A tryptophan on a β-strand is the landmark of this site on antitoxin HicB from Cytophagales, with loops and a glutamate-rich helix nearby. The binder is an antibody Fv, its heavy and light chains each numbered sequentially. All structures and binding effects here come from computation, and none is an experimental result.

Target sequence: MQQATYRVLLRREPEGLYTAMVPSIPGCVTWGETIEEAIAMAREAAEGCLEVYAEKGISIMDDSETFEYSIYLPSTHLTNQAA

Starting design: VH: DVQLQESGPSLVKPSQTLSLTCSVTGDSVTSTRWSWIRKFPGNRLEYMGFVKHDGNPYYNPSLKSRISITRDTSKNQYYLDLNSVTTEDTATYYCANRTLDYWGQGTLVTVSA VL: DIVLTQSPATLSVTPGNSVSLSCRASQSVGFNLHWYQQKSHESPRLLIKYVATRVSGIPSRFSGSGSGTDFTLSINSVETEDFGMYFCQQSLTPLYTFGGGTKLEIK

Predicted complex (target, then binder):
């Protein structure tokens, strides 16, 4: 049986909390105080979001064909960094 | 099932500290974060803050100078202290779990001379 | 702070009829919007989480919809036990905020 897969991106916040987002589900953002909780909250949020999109007839693609790459940018648009 | 119960005085004089206890059963105060919320006359709800599973707090910025949220793991309780109260702090105070799906019964605290 | 504005403030309805309650956020909260019921002298009761997911034990006549900034709680065929206050709440940030509430009362 095939299951849909969704990436969860986590960001550690200054308060010591974690923001979680599900990039392939628009607007699916939540948070938790641990990585494990943030993932659990993202699962709950994703289930709710997908139910709403399905009711609206909006198709959401999962991450089975998603590729991830990080790019490096110069610091000219951020705070100055030592050379 | 998680159950929460608020306790403390129902009357506090202005300039004093309002101190409340939440007793938790069916779960540990160290397993997750635990919240304080209050409801003013006129039905306005205000989230006051929480104590994290590690004992560190998060406070509503509007209250940060006056509020303390702490816990006692041996008693499975957590606490609200609100300093320098005024009549504007009269409200029903609730404790609740992390997702606000379990609430205590609430306790009315009146601030009056 | 994310401000949640609920309308109407009071909604009078005859049992058996259907109603819709509105919650509008001052900025997008995505799907981090939840609905509570509070009857007199009771604690708030969570009805719907993440816009549309009914909590276990909540009757199917309650449903939620919306996203971003505009959200609706619908009650199909209101029953007498449904009268009371309804609040929306956002959880996008650790500083949770609540709407001002809608009072559902008998017409």

Each mutant is built on and compared with the current lead, initially the starting design. Binder residues are marked heavy or light.

Light Phe31, in CDR-L1, rests against target Gly27, Cys49, Val52 and Tyr53. What does light F31W do?

Prediction: The swap impairs binding, and the model cannot place the mutant reliably. Tryptophan may be too large for this mostly hydrophobic patch. Phenylalanine stays.

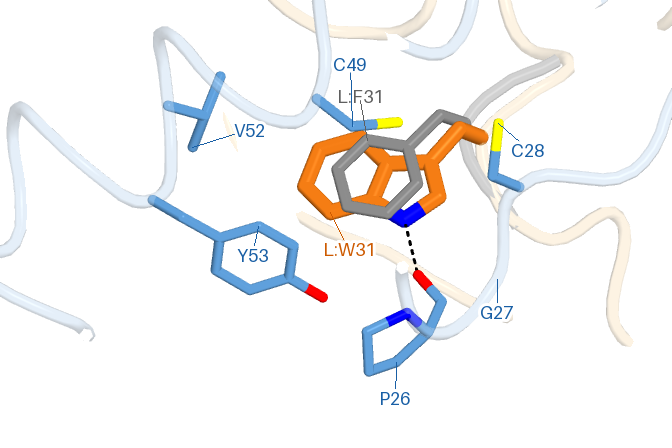
Light F31W near target Gly27, Cys49, Val52 and Tyr53, with the old side chain gray, the new one orange and target residues blue. The close-ups each come from a single predicted structure, whose polar contacts are dashed; the text follows the consensus of the predictions, so the two can differ.

Light Asn32, also in CDR-L1, hydrogen-bonds to the backbone of target Val29. How does light N32I fare?

Prediction: This mutant is less likely to bind, by the model, and its position is uncertain. A bulky nonpolar side chain probably suits the polar backbone of the strand poorly. Asparagine is kept.

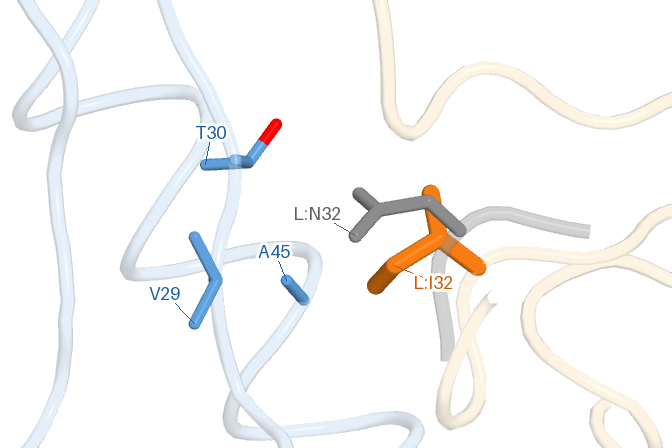
Light N32I beside target Val29, Thr30 and Ala45.

Light Tyr96, in CDR-L3, lies against target Trp31. What follows from light Y96P?

Prediction: Binding is about unchanged, so the lead stands. Proline makes no lasting target contact, and heavy His53 leaves target Glu33. Meanwhile heavy Arg33 gains a salt bridge to that glutamate and heavy Tyr58 meets target Leu17, which may offset the losses.

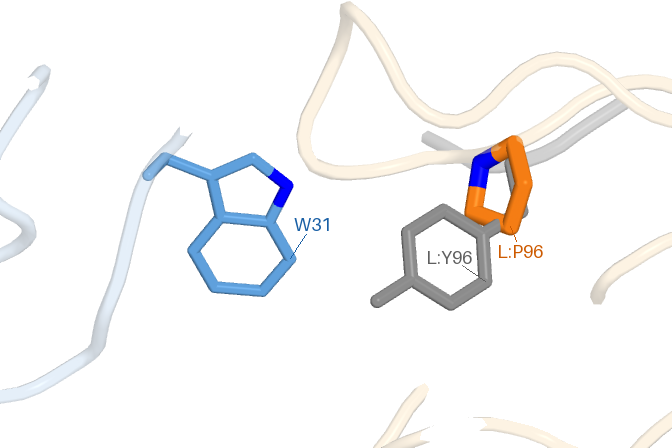
Light Y96P beside target Trp31.

What if light N32S shortens the side chain that hydrogen-bonds to the target Val29 backbone?

Prediction: The mutant is on a par with the lead and is not adopted. Serine makes the same bond, so a hydroxyl can apparently replace the amide. Elsewhere, light Lys49 packs against target Glu44 and light Thr53 hydrogen-bonds to target Glu51.

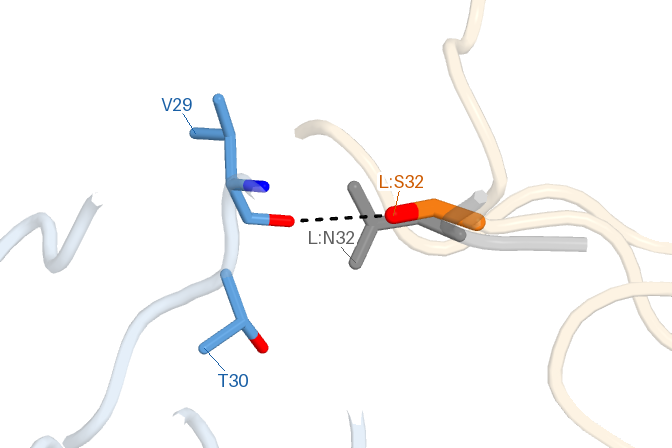
Light N32S with target Val29 and Thr30.

And light N32T, which puts a branched, hydroxyl-bearing side chain in place of that hydrogen-bonding asparagine?

Prediction: There is little difference, and asparagine remains. Threonine only grazes target Val29 and Thr30, and light Leu92 loses its contact with target Val29. The backbone bond thus seems dispensable, and small size or polarity may be what separates the tolerated residues from isoleucine.

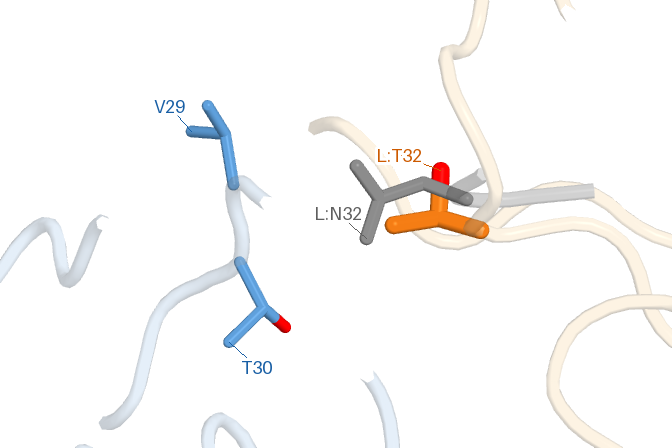
Light N32T with target Val29 and Thr30.

Light Leu92, in CDR-L3, leans on target Val29. What is the effect of light L92V?

Prediction: Binding holds roughly level, and the lead is unchanged. Valine gives up that contact and just brushes target Trp31, while light Thr53 gains a hydrogen bond to target Glu51. The leucine's packing appears to contribute little.

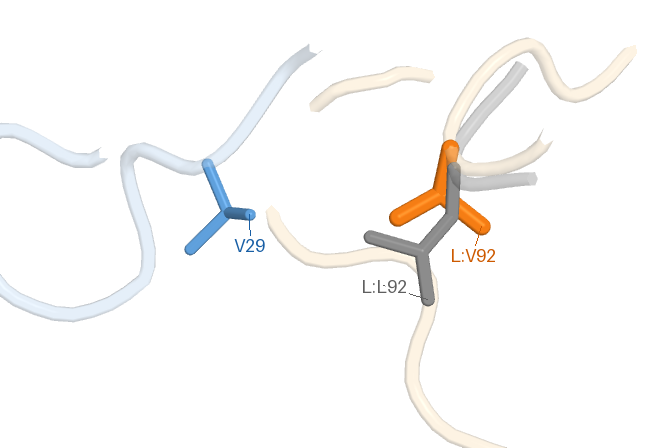
Light L92V near target Val29.

Light Ala52, in CDR-L2, scarcely reaches target Glu51 and Val52. What happens with light A52K?

Prediction: The mutant is about as likely to bind as the lead, so alanine stays. Lysine packs against both residues and forms a salt bridge with target Glu55. Exposed ion pairs often gain little over contact with water, which could be the case here.

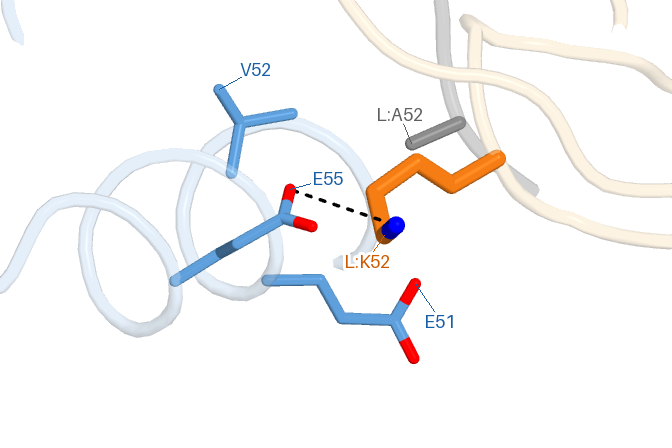
Light A52K with target Glu51, Val52 and Glu55.

Heavy Lys52, in CDR-H2, hydrogen-bonds to the backbone of target Glu15 and lies against target Glu33. How does heavy K52S compare?

Prediction: The swap improves binding, and this mutant becomes the current lead. Serine hardly meets target Glu33. Light Asn32 gains a hydrogen bond to target Thr30, while heavy Phe50 comes off target Trp31 and light Leu92 off target Val29. These contacts do not readily explain the gain, though a shorter side chain may let the Fv settle differently.

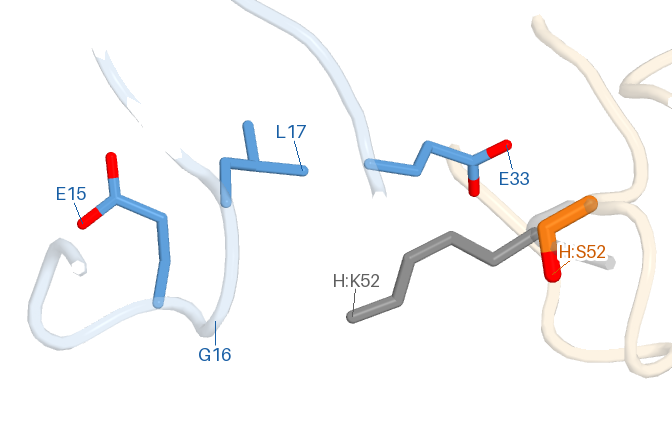
Heavy K52S near target Glu15, Leu17 and Glu33.

In the current lead, heavy Arg98 of CDR-H3 lightly touches target Glu37 and Met41, and light Ala52 sits against target Glu51. What comes of heavy R98L/light A52L?

Prediction: The pair severely impairs binding, leaves no dependable arrangement and is dropped. Removing a positive charge near target Glu37 could be costly, as could placing leucine by the acidic helix. Neither swap is tested alone, so the cause is unresolved.

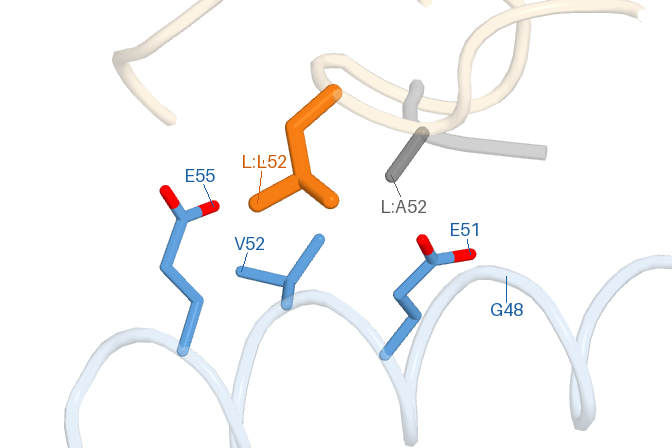
Light A52L, one of the paired swaps, near target Glu51, Val52 and Glu55.

Heavy Ser52 is in faint contact with target Glu33. Where does heavy S52E leave the design?

Prediction: It is far less likely to bind, and the model finds no convincing fit. The new carboxylate is probably repelled by target Glu33 and Glu37. Serine is retained.

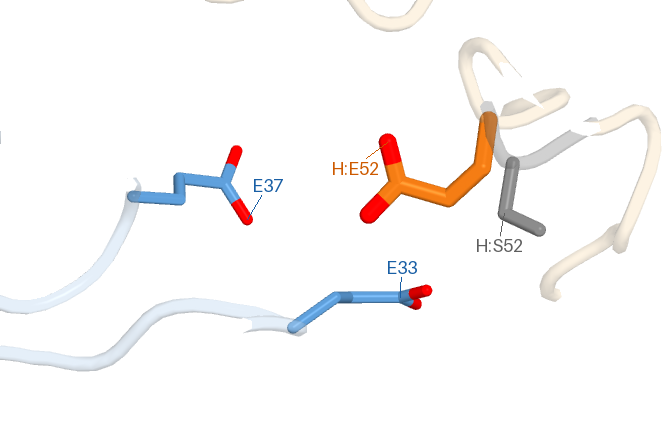
Heavy S52E near target Glu33 and Glu37.

Heavy Arg33, in CDR-H1, packs against target Trp31 and Glu33 and forms salt bridges with target Glu33 and Glu37. What about heavy R33Y?

Prediction: Binding suffers greatly, and the complex cannot be modelled with confidence. Tyrosine could in principle lie against a tryptophan, but it has no positive charge for the glutamates, which likely explains the loss. Arginine stays.

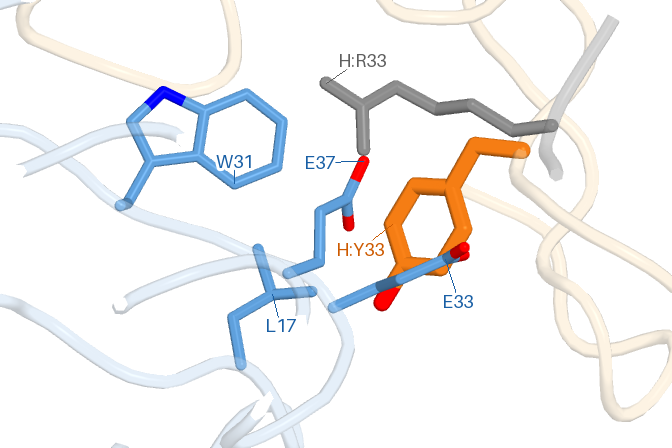
Heavy R33Y among target Leu17, Trp31, Glu33 and Glu37.

Light Phe31 still covers target Gly27, Cys49, Val52 and Tyr53. What does light F31V change?

Prediction: The swap impairs binding and is set aside. Valine keeps target Cys49 and picks up target Ala45, but misses the rest of the patch. Heavy Thr99 loses target Met41, and light Asn32 loses its bond to target Thr30. New hydrogen bonds, from heavy Ser52 to target Glu33 and light Thr53 to target Glu51, evidently do not compensate. Taken with the tryptophan result, this suggests phenylalanine is about the size the patch accepts.

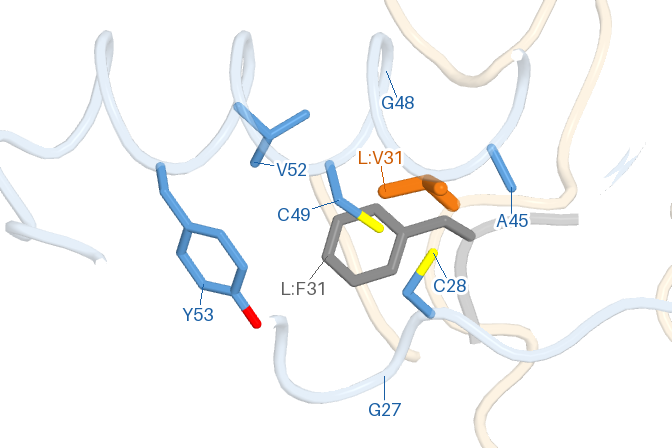
Light F31V with target Gly27, Ala45, Cys49, Val52 and Tyr53.

Heavy Ser52 skims target Glu33, and light Ser91 of CDR-L3 has a backbone hydrogen bond with target Trp31. How does heavy S52D/light S91T turn out?

Prediction: The mutant is much less likely to bind, lacks a trustworthy placement and is discarded. Charge repulsion by aspartate would fit the earlier glutamate result, but the threonine may also contribute.

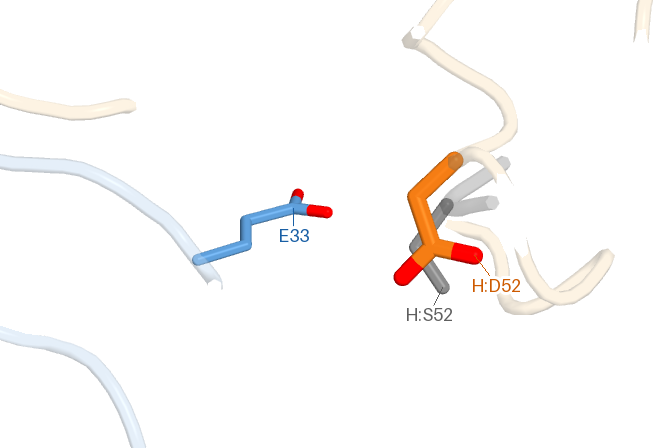
Heavy S52D, one of the paired swaps, beside target Glu33.

Light Tyr50, in CDR-L2, lies on target Glu44 and Ala45 in the helix. What does removing its hydroxyl with light Y50F do?

Prediction: Binding improves, and the mutant takes over as the current lead. Phenylalanine keeps the same packing, and light Thr53 gains a hydrogen bond to the backbone of target Gly48. The ring seems sufficient, and it may sit closer without a hydroxyl that must shed water.

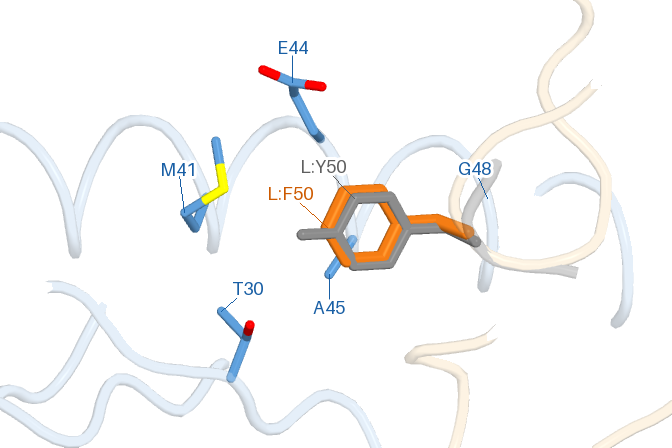
Light Y50F near target Met41, Glu44, Ala45 and Gly48.

Heavy Thr99, in CDR-H3, contacts target Met41, while light Gly30, in CDR-L1, only just reaches target Gly27. What results from heavy T99K/light G30N?

Prediction: This mutant is more likely to bind, and both swaps enter the current lead. Lysine trades the methionine contact for a salt bridge with target Glu44, and asparagine lightly touches target Gly27 and Val29. The ion pair is a plausible source of the gain, but the effects of the swaps cannot be separated.

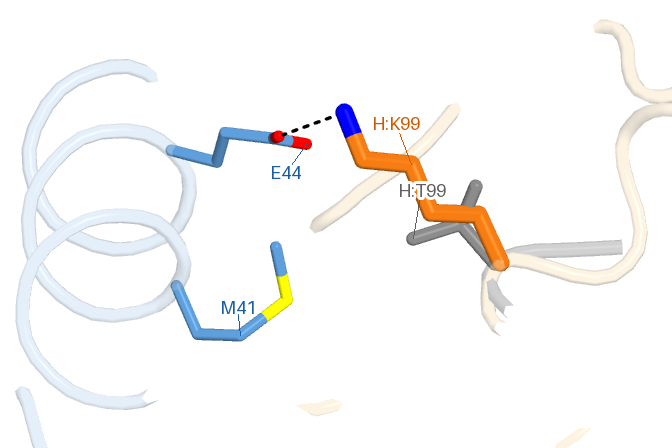
Heavy T99K, one of the paired swaps, with target Met41 and Glu44.

Light Leu92 now has only a glancing contact with target Trp31. What happens when light L92G removes its side chain?

Prediction: The swap improves binding and is carried forward. Glycine is likewise marginal against target Trp31, but light Asn32 now packs against target Thr30. Valine made no difference in an earlier lead, so the benefit may depend on clearing the space entirely or on glycine's backbone flexibility.

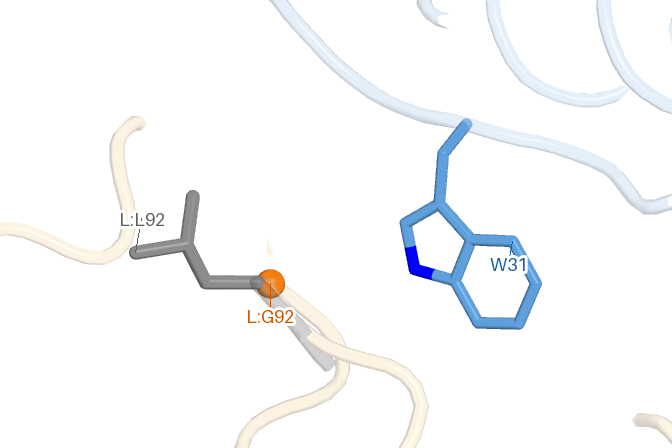
Light L92G beside target Trp31.

The best design overall carries heavy K52S/T99K and light G30N/Y50F/L92G. By the model it is far more likely to bind than the starting design, and its interface is predicted with confidence.

Final design: VH: DVQLQESGPSLVKPSQTLSLTCSVTGDSVTSTRWSWIRKFPGNRLEYMGFVSHDGNPYYNPSLKSRISITRDTSKNQYYLDLNSVTTEDTATYYCANRKLDYWGQGTLVTVSA VL: DIVLTQSPATLSVTPGNSVSLSCRASQSVNFNLHWYQQKSHESPRLLIKFVATRVSGIPSRFSGSGSGTDFTLSINSVETEDFGMYFCQQSGTPLYTFGGGTKLEIK

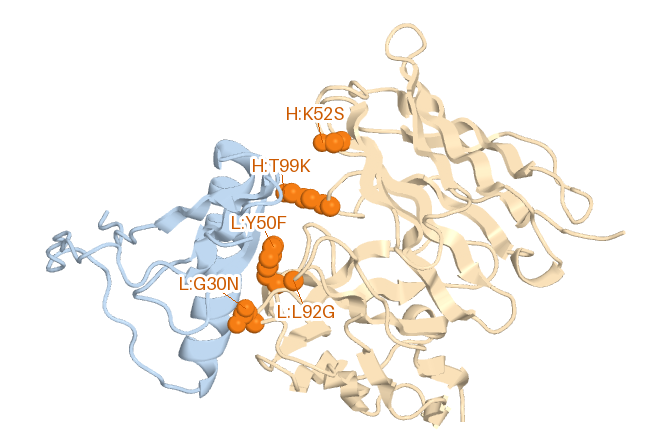
The whole final complex, with the target pale blue, the binder pale orange and side chains that differ from the start as orange spheres.

The predictions favor a binder that surrounds target Trp31 and offers positive charge to the nearby glutamates. Heavy Arg33 does both, and light Ser91, Pro94 and Tyr96 also meet the tryptophan, although the tyrosine is replaceable. Heavy Arg98 pairs with target Glu37, and heavy Lys99 and light Lys49 with target Glu44, though none of these is tested alone. Positive charge is not rewarded everywhere: lysine adds nothing at light 52 and trails serine at heavy 52.

Along the helix, the model prefers phenylalanine at light 31, against target Cys49, Val52 and Tyr53, and at light 50, against target Glu44 and Ala45. By the strand, it favors a small polar residue at light 32 and glycine at light 92. It disfavors an acidic side chain at heavy 52, tyrosine in place of heavy Arg33, isoleucine at light 32, and either tryptophan or valine at light 31.